# Side-chain replacements in a minibinder against a transcriptional regulator

Target, a transcriptional regulator: MSENRVTAAFEAAREKFDSFATVCGILDISNAYAYHVMKEGEMSLPCALKMEIILEGDITWRELCPRQAAKIDVVKERMTIAL

Starting minibinder: VKELLKELKEAIQEIKEGSGISKKERVFLELVLELFDIFEEDADDGDDDDELVVKLFVEELYDVFQEAVKKNPKNRKPYSKIYKVLKKILEAVA

Computed backbone of the complex, before any changes:
């Protein structure tokens, strides 16, 4: 299976915390939401930040919400140009 | 934290609408407000997850305003209130 970074993060988290249910509990998300974001390859920014913390930075929030990271980075690049 | 964010947004808007602001500075502040809107979308449920988003946002803004003053030191005084509010927010979410 071609693995996206969200799926990799849940696999790493499951290994670290012993069960998928525990991981979802730590992230304060439903199982349904977890499966959805693994399918899409994009989780919410709050969830991505929490996942990065529990994985101790092994997978970054930018990898976990790449579309949102790109949106933020476009605005930041424009800010740099305006300076 | 929410009241400090409101204070921050108001301070930015006041500087943007003030006299003596250059066109480039106005564009910069408009982009700061656009970034505000992006982060507000990510922090709409008001729980502990929101504080992580607020911390990321405020850290990004702190760096941006420091760079703005480095590139044009005349902005140090007008932006001083923004720095003070940003520091208060960072302490609140630390």
């Amino acid at each position: 299976m071609s693995e996206n970074r969200v799926t990799a993060a849940f696999e790493a988290a499951r290994e670290k915390f012993d069960s998928f249910a525990t991981v979802c509990g730590i992230l304060d998300i439903s199982n349904a939401y977890a499966y959805h974001v693994m399918k899409e390859g994009e989780m919410s920014l709050p969830c991505a930040l929490k996942m990065e913390i529990i994985l101790e930075g092994d997978i970054t929030w930018r990898e976990l919400c790449p579309r949102q990271a790109a949106k933020i980075d476009v605005v930041k690049e424009r800010m740099t140009i305006a300076l | 934290v929410k009241e400090l964010l409101k204070e921050l947004k108001e301070a930015i808007q006041e500087i943007k609408e003030g006299s003596g602001i250059s066109k480039k500075e106005r564009v910069f502040l408009e982009l700061v407000l656009e970034l505000f809107d992006i982060f507000e979308e990510d922090a709409d449920d008001g729980d502990d997850d929101d504080e992580l988003v607020v911390k990321l946002f405020v850290e990004e803004l702190y760096d941006v305003f420091q760079e703005a003053v480095k590139k044009n030191p005349k902005n140090r005084k007008p932006y001083s209130k923004i720095y003070k509010v940003l520091k208060k927010i960072l302490e609140a979410v630390a």

All structures and binding outcomes here were computed, and none was measured in an assay.

## Mutant 1

The L56I variant, modelled in complex with the target, was seemingly a weaker binder than the starting design. In binder helix 3, Leu56 had rested against target Leu45, Leu49 and Trp61, whereas isoleucine reached only Leu49. Branching closer to the backbone probably suited this hydrophobic patch less well.

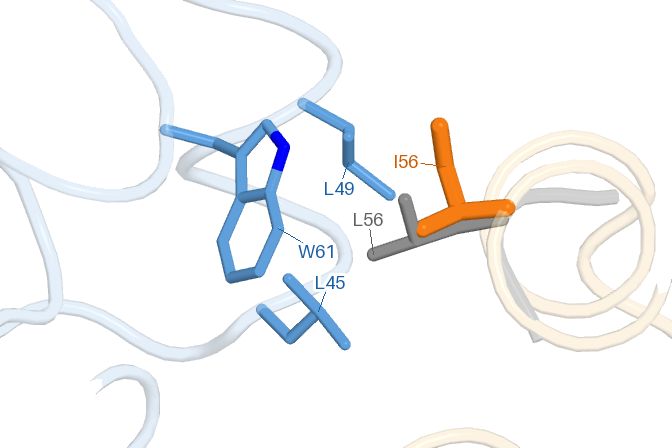
L56I, with the old side chain in gray, the new one in orange, and target Leu45, Leu49 and Trp61 in blue. Only one of the repeated predictions is pictured each time, with dashes for its possible hydrogen bonds; the text counts only contacts that most of the models share.

## Mutant 2

For L31G+D49G+E60T+S80A, the predicted binding verdict was favorable, making this the best design so far. The glycines largely gave up Leu31's packing against target Arg78 and Met79 and Asp49's contacts with target Pro46 and Lys50. However, binder Val27 gained target Ala82, and binder Asp48 took over the salt bridge to Lys50. Thr60 still touched target Lys76, without the former salt bridge, and binder position 80 stayed off the interface. No single replacement could be credited.

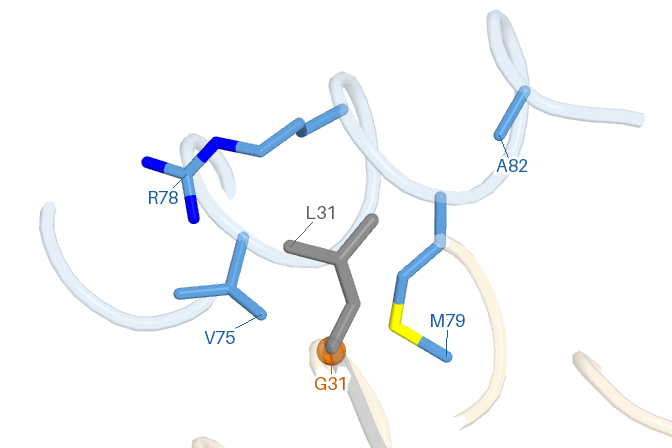
L31G beside target Val75, Arg78, Met79 and Ala82.

## Mutant 3

With L35V+E41I+D42E, the modelled binder appeared to bind less tightly than mutant 2. In helix 2, the shorter Val35 kept target Met79 but lost Val75, and Ile41 found no lasting partner. Asp42 had touched target Leu45 and hydrogen-bonded to Gln68; glutamate did neither despite its identical charge. Either loss may have mattered.

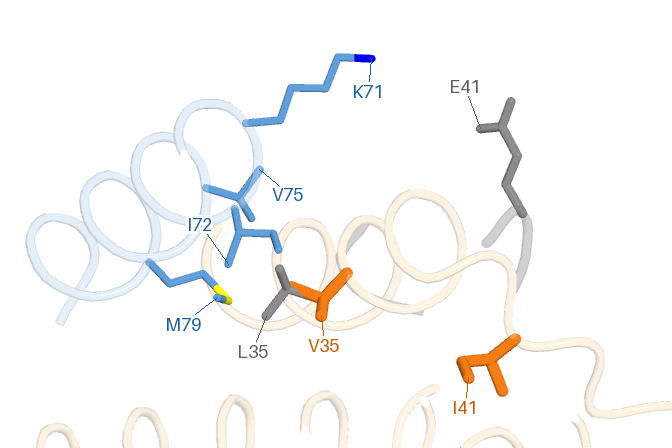
L35V and E41I near target Lys71, Ile72, Val75 and Met79.

## Mutant 4

As a variant of the best design so far, L35A+D42S+D48Q+L52Q was predicted to be a far weaker binder. It could not be placed reliably on the target, so its contacts were unknown. Plausible costs were the removal of two interface leucines, including Leu52 against target Leu49, Lys50 and Ile53, and of the Asp48 charge that paired with Lys50.

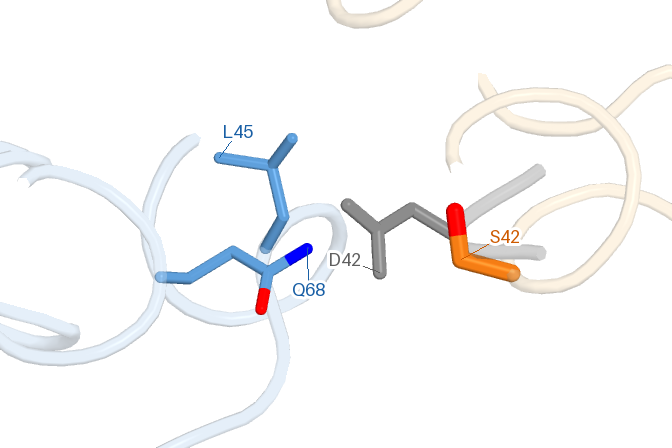
D42S laid onto the earlier design's pose, with target Leu45 and Gln68.

## Mutant 5

The D47Q+L56M+E67G variant, modelled with the target, was seemingly a weaker binder. Met56 kept all three of leucine's partners. In a binder loop, Gln47 removed a like charge near target Asp28 but also a salt bridge to target Lys50, and binder Asp48 lost its bridge too. Gly67 no longer reached target Leu83. These losses may have mattered more than the methionine.

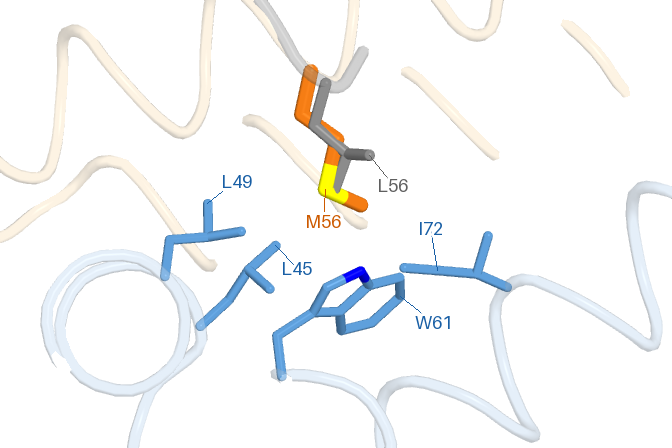
L56M among target Leu45, Leu49, Trp61 and Ile72.

## Mutant 6

For K24Y+D42S+L52W+E67Y, the computed binding verdict was unfavorable. Trp52 kept target Leu49 and Ile53 but lost Lys50. Ser42 still hydrogen-bonded to target Gln68, with less packing. Tyr24 only grazed target Ala82, as lysine had, while Tyr67 added target Thr80. These modest shifts did not clearly explain the result.

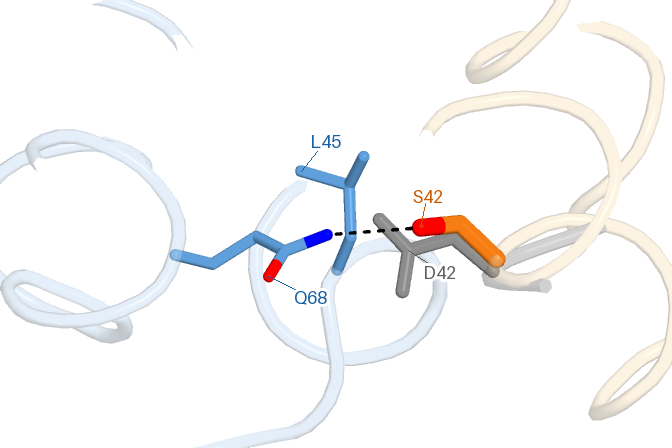
D42S beside target Leu45 and Gln68.

## Mutant 7

With F28Y+I38Y+F39H+L56S, the binder was predicted to bind far less tightly, and no dependable complex emerged. Binder Phe28 had covered target Met79 and Leu83, Ile38 had leaned on target Lys71, and Phe39 and Leu56 had shared target Leu45. Every replacement added polarity, probably a poor match for this largely nonpolar surface.

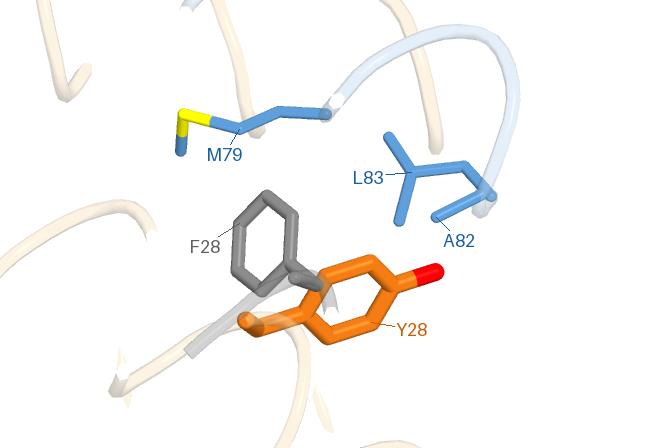
F28Y with target Met79, Ala82 and Leu83.

## Mutant 8

Against the best design so far, K24E+F28L+E34A+V64S was a much weaker binder in the prediction. Ala34 lost glutamate's salt bridge to target Arg78. Val64 had lain against target Lys76 and Met79, but the small, polar serine only brushed Met79. Leu28 retained phenylalanine's partners and Glu24 settled against target Ala82, apparently without compensating.

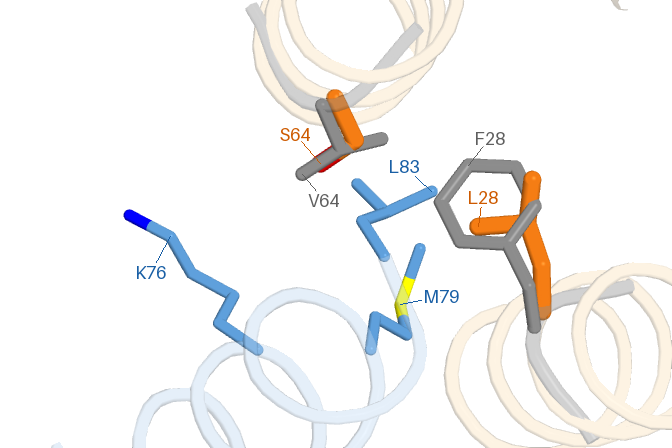
F28L and V64S near target Lys76, Met79 and Leu83.

## Mutant 9

Modelled with the target, E34P+L56M+V64I+E67D was seemingly a far weaker binder, with no trustworthy binding geometry. Pro34 removed the charge that paired with target Arg78 and, lacking a backbone amide hydrogen, may have disrupted binder helix 2. Its effect could not be separated from those of the helix 3 replacements.

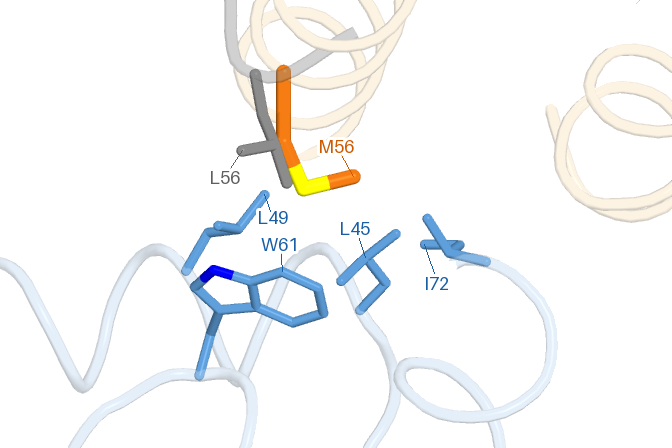
L56M with target Leu45, Leu49, Trp61 and Ile72.

## Mutant 10

For I38K+D42F+L52A+A68K, the predicted verdict was strongly unfavorable, and the binder's placement was uncertain. Judging from the earlier contacts, Lys38 would put a positive charge beside target Lys71, and Lys68 another against nonpolar target Leu83. The Phe42 side chain could not hydrogen-bond to target Gln68, and Ala52 offered little packing surface.

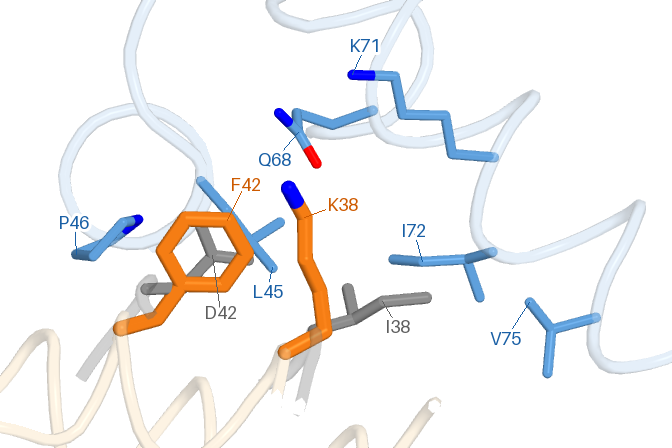
D42F and I38K with target residues including Leu45, Gln68 and Lys71.

## Mutant 11

With V32A, the modelled binder appeared to bind more tightly than mutant 2 and became the best design so far. Val32 in helix 2 had pressed against target Met79, which alanine only skimmed, while binder Val27 gained contact with target Arg78. Alanine favors helices more than valine does, and its smaller size may have let the helix settle better.

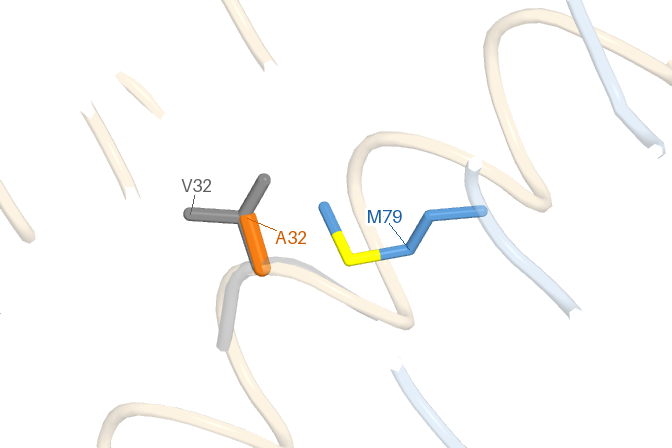
V32A beside target Met79.

## Mutant 12

As a variant of mutant 11, A32L+D42E+V53E+L56F was predicted to bind far more weakly. Glu53 lost valine's contact with target Leu45 and brought a charge to a hydrophobic patch, a plausible penalty. Elsewhere, binder Leu35 lost target Met79 and binder Thr60 lost target Lys76. Yet Leu32 met Met79, Glu42 added a hydrogen bond to the Leu45 backbone, and Phe56 kept leucine's partners, so local contacts alone were a poor guide.

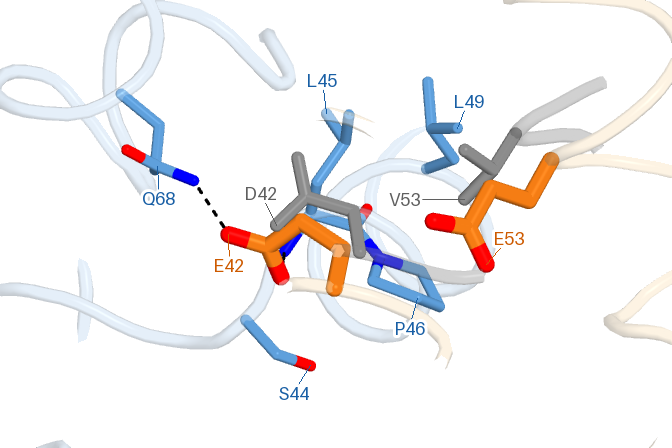
D42E and V53E near target Leu45, Pro46, Leu49 and Gln68.

## Mutant 13

In the modelled complex, F39L+D42K+D47E+L56V was seemingly a much weaker binder. Leu39 lost the aromatic ring's contacts with target Leu45 and Ile72. Lys42 and Val56 also let go of Leu45, although Lys42 still hydrogen-bonded to target Gln68. Glu47 had no stable partner. Uncovering Leu45 was a likely cost.

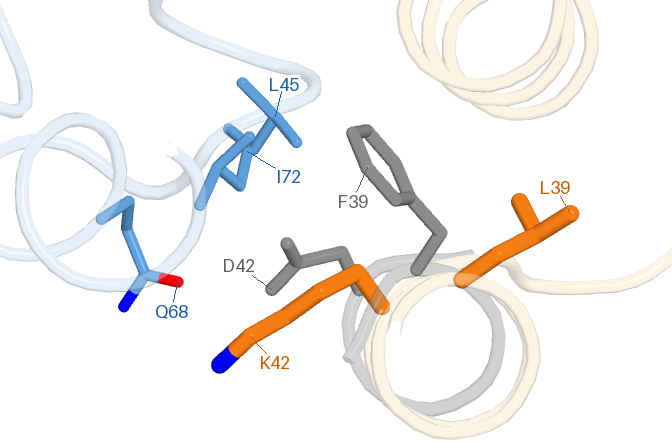
D42K and F39L with target Leu45, Gln68 and Ile72.

## Mutant 14

For E41Q+V53A+L56I+A68D, the computed verdict was strongly unfavorable. Ile56 again reached only target Leu49, Ala53 lost target Pro46, and Gln41 dropped a salt bridge to target Lys71. Asp68 set a charge against target Leu83. The other replacements probably compounded the cost of L56I alone.

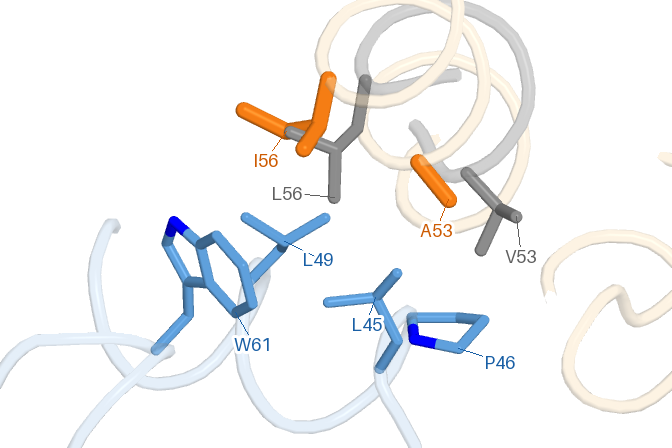
L56I and V53A among target Leu45, Pro46, Leu49 and Trp61.

## Mutant 15

With E34L+I38R+L52M+L56V, the binder was expected to hold the target far less tightly. Val56 lost target Leu45 and Trp61, echoing the similarly branched isoleucine. Met52 lost target Lys50, and Leu34 forfeited the salt bridge to target Arg78. A new hydrogen bond from Arg38 to target Gln68 apparently could not offset this.

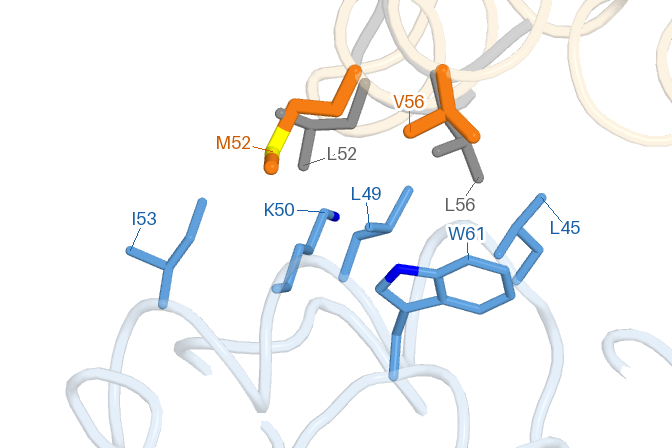
L52M and L56V beside target Leu45, Leu49, Lys50, Ile53 and Trp61.

## Mutant 16

Relative to the best design so far, K24F+E34L+D42L+L56Y was computed to be a far weaker binder. Leu34 and Leu42 preserved packing but lost, respectively, the salt bridge to target Arg78 and the hydrogen bond to target Gln68. Tyr56 retained only target Trp61, and Phe24 simply kept target Ala82. Nonpolar bulk seemed a poor substitute for the polar pairings, though the tyrosine may have shared the blame.

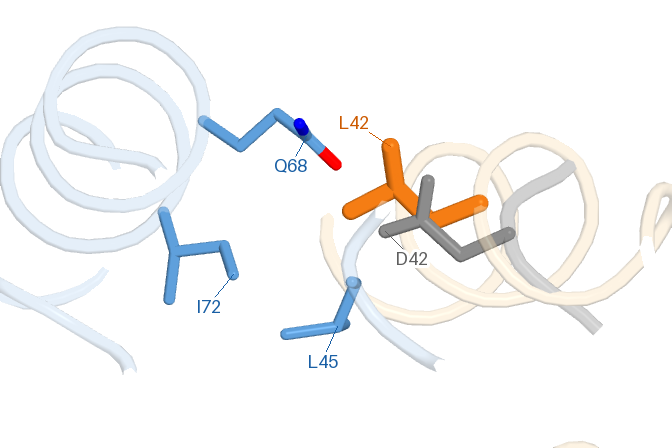
D42L near target Leu45, Gln68 and Ile72.

## Mutant 17

The S19E+P78R+Y83F variant, modelled with the target, was seemingly a stronger binder than mutant 11 and was kept. Binder position 19, in a loop, and positions 78 and 83, in helix 4, had no persistent target contact before or after, and binder Lys24 lost target Ala82. The contacts did not explain the gain, though removing a helical proline may have steadied the fold.

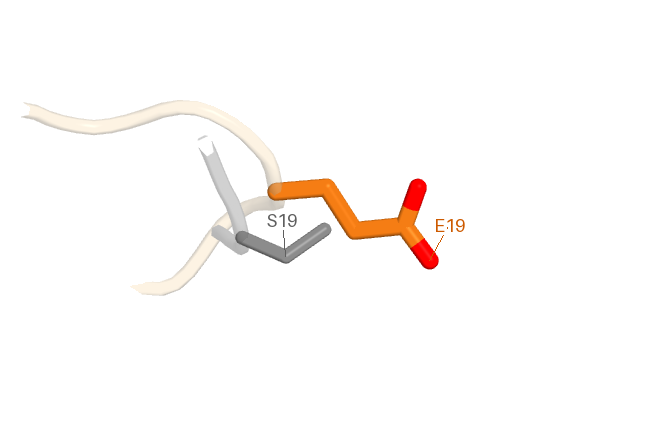
S19E, with no target residue close enough to be drawn.

## Final design

Mutant 17 was the best overall and was predicted to bind far better than the start. It carried S19E+L31G+V32A+D49G+E60T+P78R+S80A+Y83F.

Final sequence: VKELLKELKEAIQEIKEGEGISKKERVFLEGALELFDIFEEDADDGDDGDELVVKLFVETLYDVFQEAVKKNPKNRKRYAKIFKVLKKILEAVA

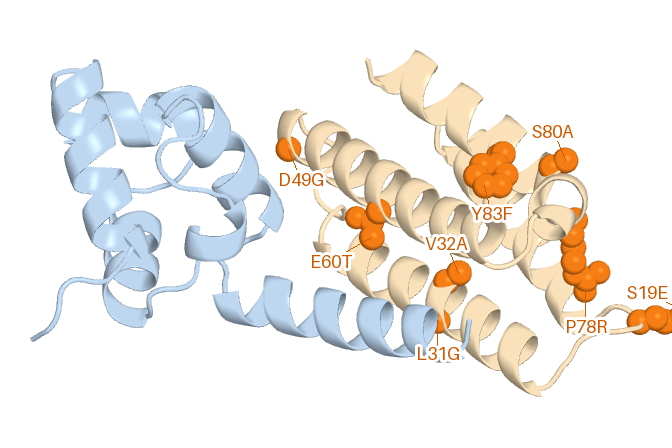
The whole final complex, with the target in pale blue, the binder in pale orange, and side chains that differ from the start as orange spheres.

## What the predictions favored

The predictions favored hydrophobic cover over two target patches. Binder Phe39, Leu52, Val53 and Leu56 covered the region around target Leu45, Leu49 and Trp61. The evidence was clearest for leucine at 56, where isoleucine alone weakened predicted binding. Binder Val27, Phe28, Leu35, Val64 and Ala68 lined the target stretch from Val75 to Leu83.

Acidic binder residues supplied the polar links: Glu34 to target Arg78, Asp42 to target Gln68, and Asp47 to target Lys50. Alanine was preferred to valine at binder position 32, and glycine was tolerated at 31 and 49.

The predictions disfavored mutants that made the hydrophobic anchors smaller or more polar, put a β-branched or aromatic residue at binder position 56, or replaced Glu34 or Asp42. Most of those replacements came in groups, so their individual costs remained inferences.